Mutations in an antibody Fv designed against dynein light chain roadblock

A loop leucine, followed by an aspartate and the polar start of a helix, marks the site addressed on the target, dynein light chain roadblock. The binder is an antibody Fv, numbered sequentially along each chain. All structures and outcomes here are computed predictions, untested by experiment.

Target: MSQEVEETLKRIQSHKGVVGTIVVNNEGIPVKSTLDNTTTVQYAGLMSQLADKARSVVRDLDPSNDMTFLRVRSKKHEIMVAPDKDFILIVIQNPTD

Starting design: VH: QVQLVQSGAEVKKPGASVKVSCKASGYNFTSYAMHWVRQAPGQGLEWMGYIHAGLDKTKYNEKFKGKATMTSDTSASTAYMELSSLRSDDTAVYYCARKSDEGSGLGYWGQGTTVTVSS VL: DIVMTQSPSTLSASVGDRVTITCKASQSILDYLAWYQQKPGKAPKLLISDATSLESGVPSRFSGSGSGTEFTLTISSLQPDDFATYFCQQLFDTPYTFGQGTKLEIK

A model of the two together, with the target as the first chain:
């Protein structure tokens, strides 16, 4: 886990409305989380699978394009998935107005 | 800088209830679950459950369902645990705890609240 | 529930000794194991997370090893401050159970 990733996590975690953060490596394994293991594995697994499909869709529509982030808003929360070179960042936050 | 400060010791009679508080500071309260752990006199540690205020998620050890109720007040950064229908075997020290910054273990602990149930 | 069994229950040792405490899980918990030290009247203190990762500020004489179902806490050269009760805890799945504890006493 790089120091740059840890500093980014601390900035995100300080924002009002953030209720959880998870870092997943390129193999789909959570390497850092604010959440307990059971919750982390559930979110990381489901969101990684969804992000993989979303990435494929973007590239199938335009092979020169790349997904930069995915945002899923539900009634209770918004989940953001952002790939960043060597990891995937998952942020759970309160929905915006 | 993370601190967990619990309410003071309580002496109760059987059948009463008690509500223990745990005030958190030094971190974003909504981003971490607050765990509750008990320790009866001369005994080991028992995990009772957690509450995650931001996710509105509560998980109980089945052993304590119906005995313990965990709540929180996000505006006060405070977690609560209420014990109902107290019996003498509920006599214990009750701790709140939060996950470590770096690992899965419980890295931050309150000072403990002694609850004594005597007839 | 995942049962955590510590051995020994009590251990007598002298300053300078190498001490080993073991913890066995009733099923694989991968590396989701923590070790705690507790002195009388005090809250537990986290020593090790994730089987092997030393918590900040914990002396390097403490080390953890193991994965799956068997785990070991080692104190390489026992100091007077190390006489306490030690607990393991699994954090793999709820309920996040503790071992019954190992009391480390001065001989």

Initially, the heavy chain covers target Leu35 and hydrogen-bonds to the backbone of target Val18 and Val19, while the light chain meets target Asp36, Asn37 and Thr38. Each candidate derives from the incumbent, the best design so far.

In silico, heavy-chain Leu55Glu and Asp101Gly with light-chain Tyr32Trp should leave affinity about the same. The binder adopts a different pose: position 55 leaves target Leu35 for Ser2 and Gln3, and the tryptophan lies against target Glu6, Leu9, Lys10 and Lys32. This says little about the original interface, and the starting design stays.

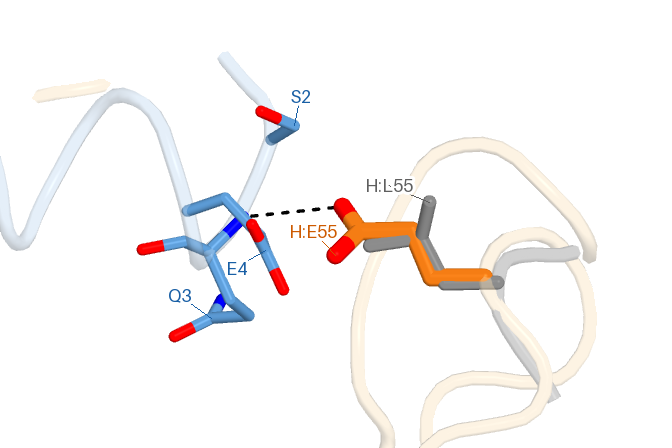
Heavy-chain Leu55Glu near target Ser2, Gln3 and Glu4, with the old binder superposed on the new pose (old side chain gray, new orange, target blue). Each close-up shows one of several predicted models, with close polar atoms joined by dashes; the text goes by what most predictions agree on, which may be fewer bonds.

With heavy-chain Tyr32Ser and light-chain Asp93Ser, the binder is predicted to bind far less tightly. No reliable pose emerges. Serine is probably too short to replace the ring resting on target Thr34, the carboxylate bonded to target Thr38, or both.

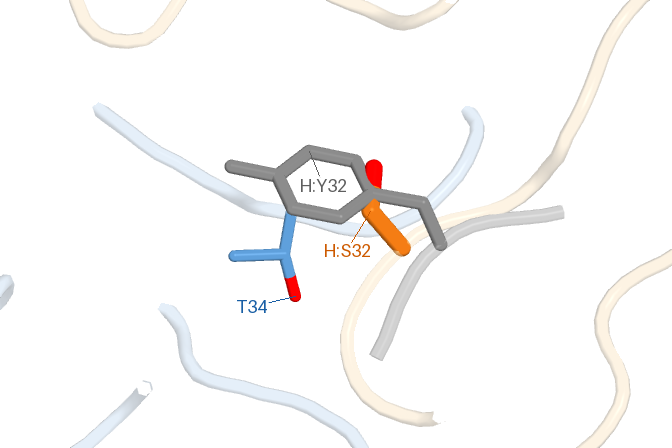
Heavy-chain Tyr32Ser beside target Thr34.

Heavy-chain Ser31Asn, His52Phe and Lys99Asn, compared with the incumbent, produce far looser predicted binding. The original side chains hydrogen-bond to the target backbone at Val18, Val19 and Ser33, respectively. Phenylalanine cannot do so and asparagine has a different reach, but the uncertain pose leaves the cause open.

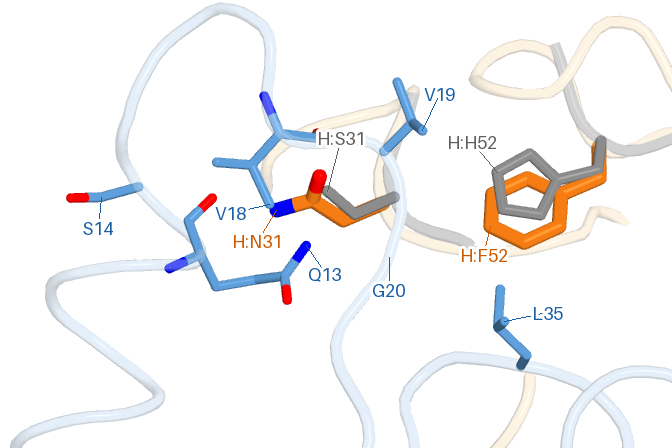
Heavy-chain Ser31Asn and His52Phe, overlaid on the earlier pose, near target Gln13, Val18, Val19 and Leu35.

The light-chain Asp93Asn and Tyr96Lys variant shows greatly reduced computed binding. It cannot be placed with confidence. Tyr96 lies against target Asp36 and hydrogen-bonds to it and to target Thr38; a flexible lysine may be a poor substitute despite its complementary charge.

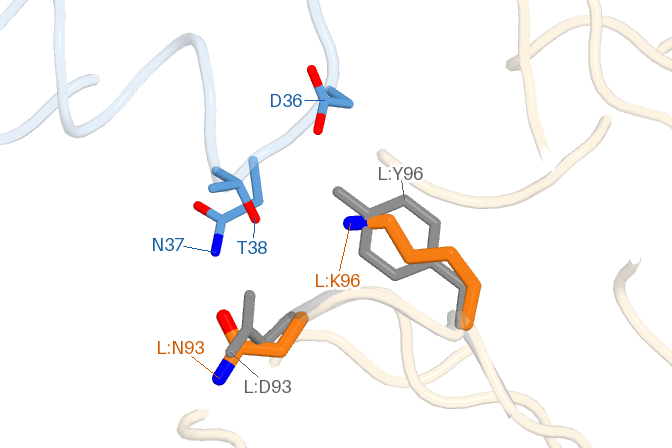
Light-chain Tyr96Lys and Asp93Asn, overlaid on the earlier pose, near target Asp36, Asn37 and Thr38.

Relative to the incumbent, heavy-chain Ser31Asn, Tyr32Leu and Leu55Ile make a far poorer predicted binder. The original residues meet target Val18, Thr34 and Leu35, and no dependable pose shows their replacements. Ser31Asn again accompanies a large loss, suggesting limited room there, although it is not tested alone.

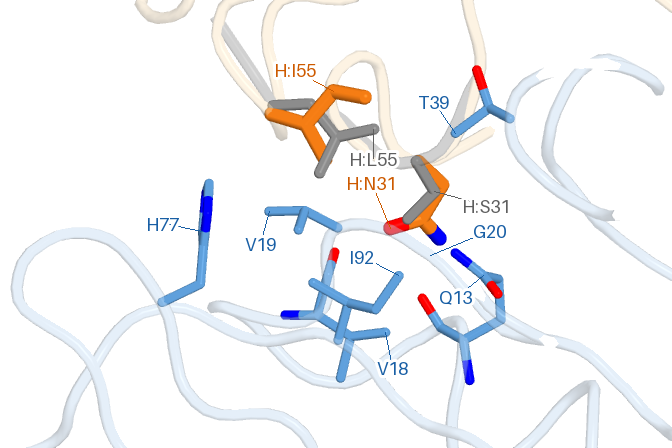
Heavy-chain Ser31Asn and Leu55Ile, overlaid on the earlier pose, near target Val18, Val19, Thr39 and His77.

In silico, light-chain Asp31Asn and Leu91Asn should scarcely alter affinity. Position 31 makes no lasting contact either way. The Asn91 backbone bonds to target Asn37, but light-chain Tyr32, Phe92 and Asp93 lose bonds to target Asn37 and Thr38. The exchange seems even and is not kept.

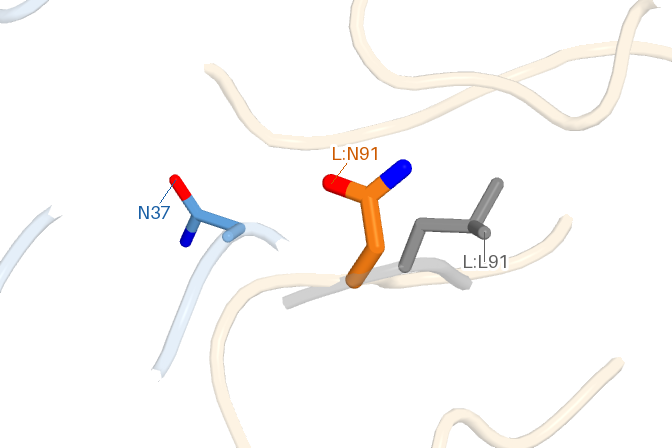
Light-chain Leu91Asn beside target Asn37.

With heavy-chain Asn28Asp and His52Leu plus light-chain Thr52Ser, the binder is expected to bind far less tightly. Its placement is uncertain. Asn28 bonds to the backbone of target Gln13 and Val18, and His52 to that of target Val19. Neither replacement side chain can donate a hydrogen bond, a likelier cause than the change at Thr52, which lacks stable contact.

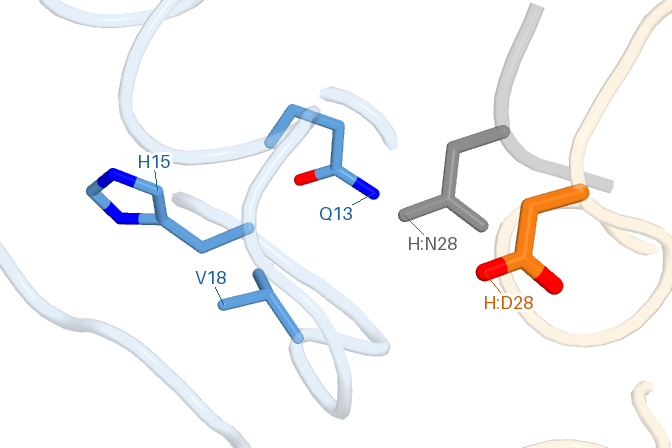
Heavy-chain Asn28Asp near target Gln13, His15 and Val18.

Heavy-chain Gly54Tyr, compared with the incumbent, produces far looser modelled binding. The glycine backbone hydrogen-bonds to target His77, whereas the variant has no trustworthy pose. A bulky ring probably obstructs this close approach or distorts the CDR-H2 turn.

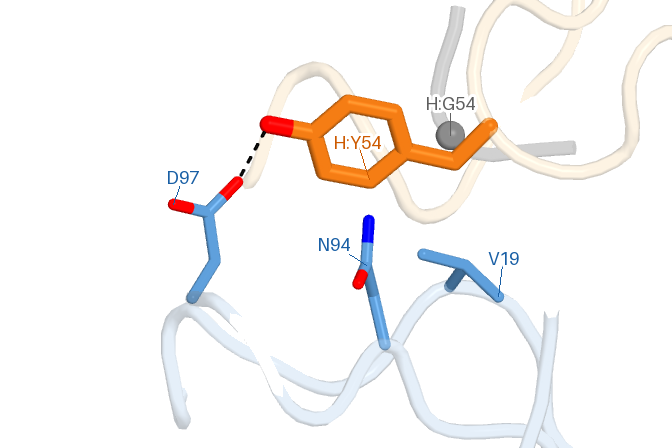
Heavy-chain Gly54Tyr near target Val19, Asn94 and Asp97.

The variant carrying heavy-chain Thr30Ile and light-chain Tyr32Trp shows improved predicted binding. Ile30 trades a hydrogen bond to the target Val18 backbone for packing against target Gly17, Val18 and Val19. Trp32 loses the bond to target Asn37 but still rests on it and reaches target Val41. Added nonpolar contact at either position may explain the gain, and both mutations are carried forward.

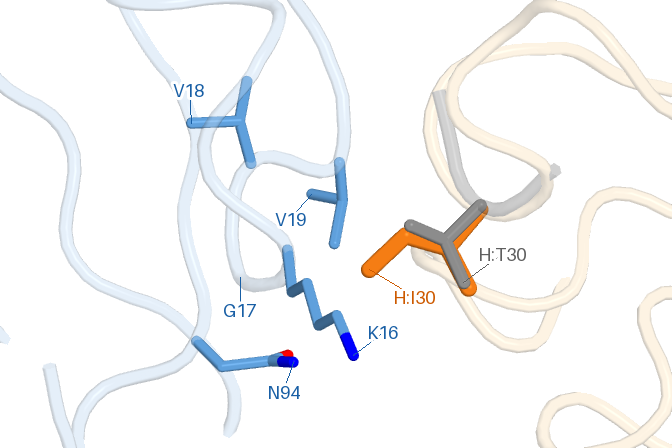
Heavy-chain Thr30Ile near target Gly17, Val18 and Val19.

Relative to the incumbent, heavy-chain Ser31Gly, Leu55Gly and Lys57Ala make a poorer predicted binder. Position 31 loses hydrogen bonds to target Val18 and Thr34, and position 57 its bond to target Thr39. Leu55 only grazes the target in this incumbent, so the polar losses may matter more, though heavy-chain His52 also releases target Leu35.

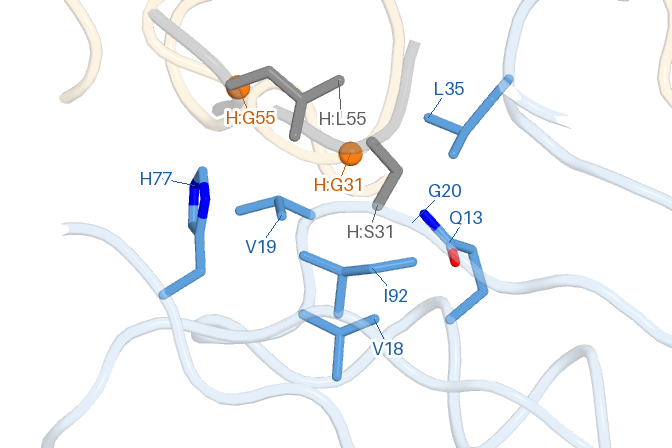
Heavy-chain Ser31Gly and Leu55Gly near target Val18, Val19, Leu35 and His77.

In silico, heavy-chain Ile30Thr with light-chain Leu91Asn should lower affinity. Thr30 regains its bond to the target Val18 backbone and Asn91 bonds to target Asn37, yet the packing across target Gly17 to Val19 disappears. Those hydrogen bonds apparently do not make up for it.

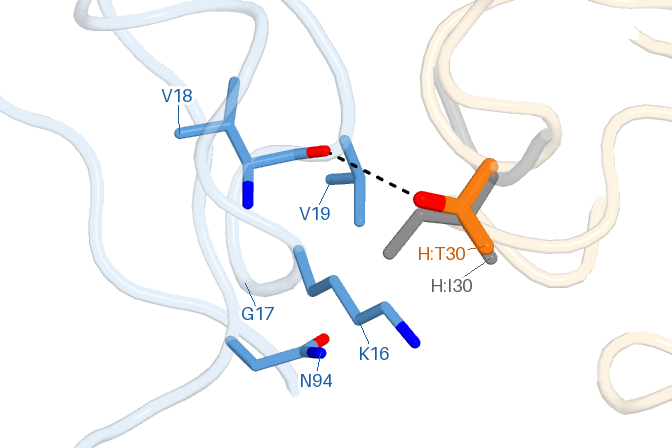
Heavy-chain Ile30Thr near target Gly17, Val18 and Val19.

With heavy-chain Asp101Trp, the binder is predicted to bind more tightly. The aspartate merely brushes target Lys32. Tryptophan spreads across target Gln13, Thr21, Val23, Lys32, Ser33 and Thr34, and its backbone pairs with that of Ser33. The broad indole probably buries a strand surface previously left uncovered. This candidate becomes the incumbent.

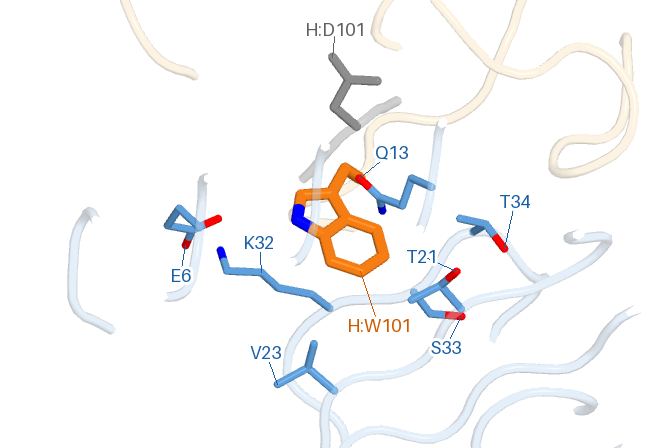
Heavy-chain Asp101Trp near target Gln13, Thr21, Val23 and Lys32 to Thr34.

Heavy-chain Asn28Asp and light-chain Phe92Trp, compared with the incumbent, produce looser computed binding. Position 28 loses its bonds to the backbone of target Gln13, His15 and Val18, as expected if carbonyls there need an amide donor. Position 92 only skims target Thr38 with either ring, making Asn28Asp the likelier cause.

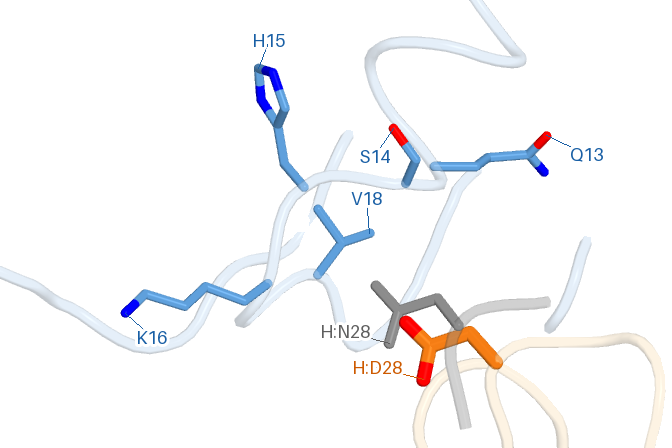
Heavy-chain Asn28Asp near target Gln13, His15, Lys16 and Val18.

The variant combining heavy-chain Lys99Leu with light-chain Trp32Tyr and Leu91Asn shows improved predicted binding. Leu99 gives up a bond to the target Ser33 backbone but stays against target Leu35, perhaps sparing the cost of burying a charge. The restored tyrosine contacts target Asn37 without Val41, and Asn91 hardly engages. Elsewhere, heavy-chain Leu55 settles on target Leu35, while heavy-chain Tyr50 and Trp101 gain bonds to target Thr39 and Glu6, respectively. All three mutations are kept, their separate contributions unresolved.

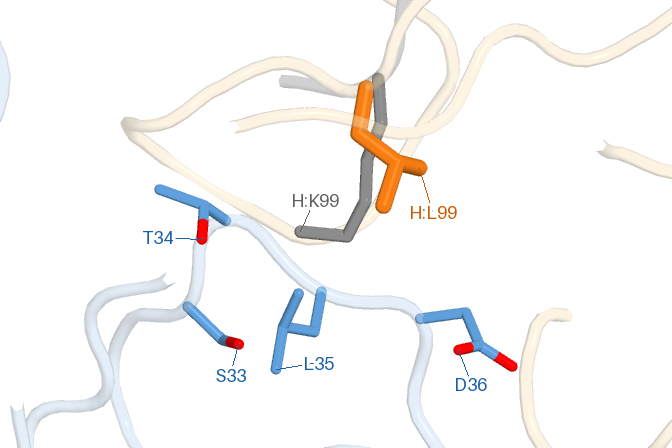
Heavy-chain Lys99Leu near target Ser33 to Asp36.

Relative to the incumbent, heavy-chain Ile30Gln makes a roughly equivalent predicted binder. Packing against target Gly17 and Val19 fades, while heavy-chain Ser31 exchanges its bond to target Val18 for contact with Val19. Position 30 therefore seems not to require a hydrophobic residue, though the contacts do not clearly explain why. Isoleucine stays.

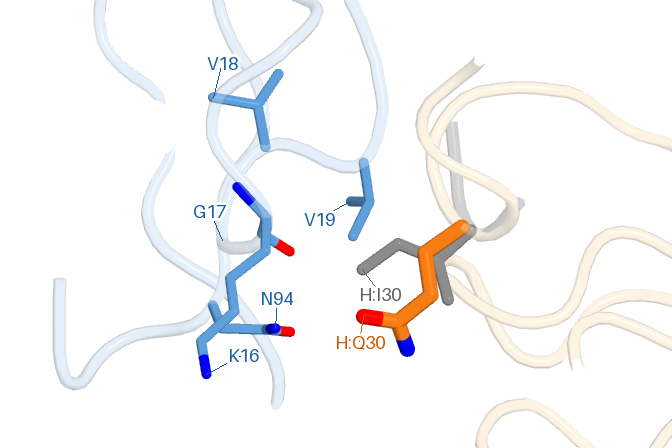
Heavy-chain Ile30Gln near target Lys16 to Val19 and Asn94.

In silico, light-chain Phe92Tyr and Tyr96Thr should lower affinity. Position 92 keeps its backbone bond to target Asn37, but Thr96 no longer holds target Asp36 or Thr38, and the heavy-chain bonds from Tyr50 to target Thr39 and Trp101 to target Glu6 lapse. Threonine probably cannot carry its hydroxyl far enough.

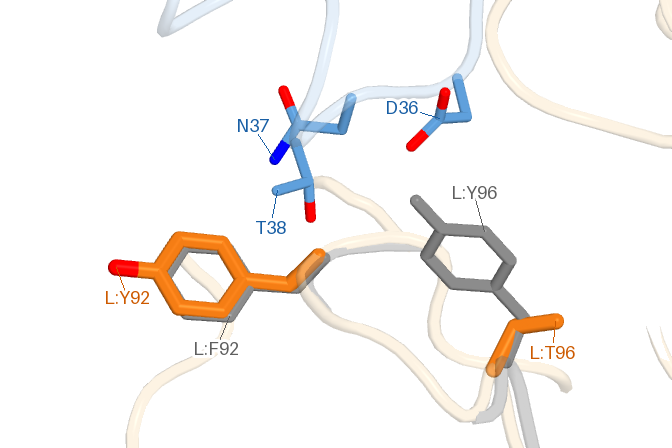
Light-chain Tyr96Thr and Phe92Tyr near target Asp36, Asn37 and Thr38.

With heavy-chain Ile30Met and Glu102Thr, the binder is expected to bind less tightly. Met30 retains only glancing contact with target Val19, and Thr102 removes a negative charge near target Lys32. Heavy-chain Trp101 also slips off target Thr21 and Ser33 toward Lys10. Since glutamine at 30 loses similar packing without penalty, the disturbance in CDR-H3 may contribute.

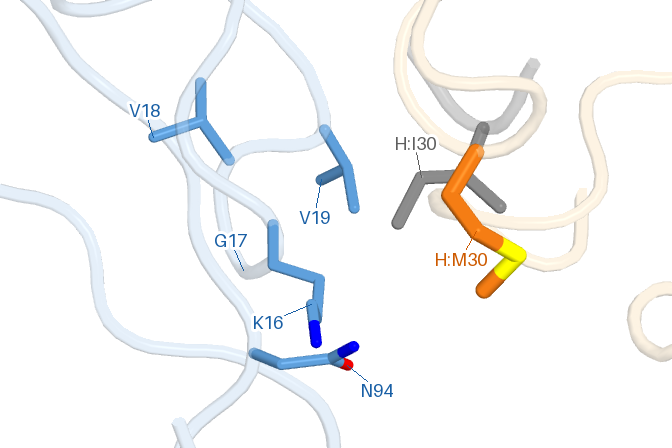
Heavy-chain Ile30Met near target Gly17, Val18 and Val19.

Light-chain Tyr32Asn, compared with the incumbent, produces about equivalent predicted binding. Packing against target Asn37 dwindles to a light touch, suggesting that the ring adds little in this design. The incumbent is retained.

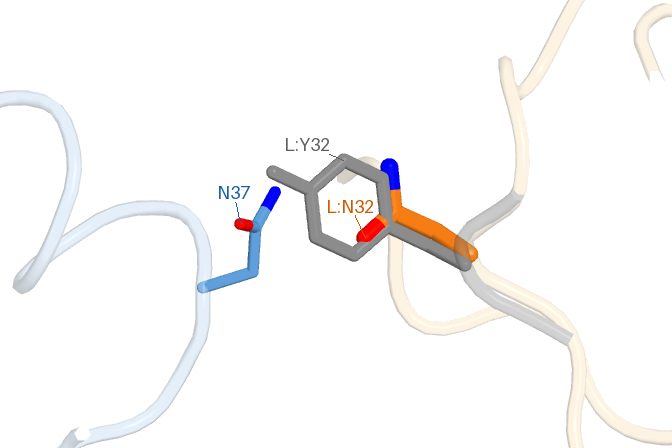
Light-chain Tyr32Asn beside target Asn37.

The best design overall carries heavy-chain Thr30Ile, Lys99Leu and Asp101Trp with light-chain Leu91Asn. Its interface is modelled with confidence, and its predicted binding is far better than that of the start.

Final design: VH: QVQLVQSGAEVKKPGASVKVSCKASGYNFISYAMHWVRQAPGQGLEWMGYIHAGLDKTKYNEKFKGKATMTSDTSASTAYMELSSLRSDDTAVYYCARLSWEGSGLGYWGQGTTVTVSS VL: DIVMTQSPSTLSASVGDRVTITCKASQSILDYLAWYQQKPGKAPKLLISDATSLESGVPSRFSGSGSGTEFTLTISSLQPDDFATYFCQQNFDTPYTFGQGTKLEIK

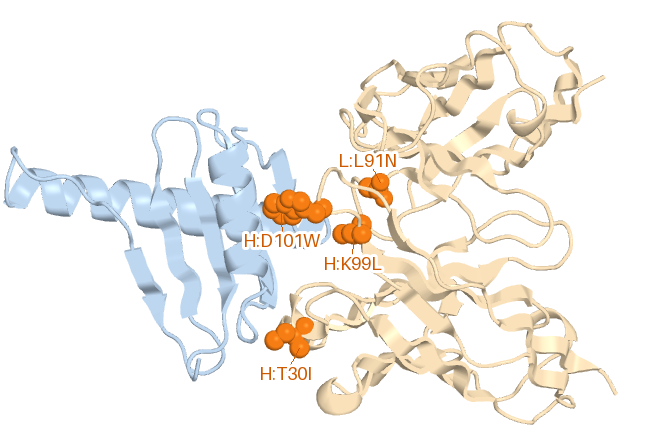
The final complex, with the target pale blue, the binder pale orange and side chains that differ from the start as orange spheres.

The predictions favor a large aromatic at heavy-chain 101, covering the target strands around Thr21, Val23 and Ser33; this is the only gain traced to a single mutation. Around target Leu35 they appear to favor nonpolar partners, such as leucines at heavy-chain 55 and 99. The target backbone from His15 to Val19 suits hydrogen-bonding side chains, namely heavy-chain Asn28, Ser31 and His52. Tyrosines at light-chain 96 and heavy-chain 50 supply both ring and hydroxyl to target Asp36 and the nearby threonines, while heavy-chain Tyr32 covers target Thr34. Heavy-chain 30 accepts isoleucine or glutamine, and light-chain 32 is tolerant.

The predictions most clearly disfavor bulk at heavy-chain Gly54. On the weaker evidence of combined mutations, they also disfavor aspartate at heavy-chain 28, replacing heavy-chain Ser31, Tyr32 or His52, and removing the tyrosine at light-chain 96.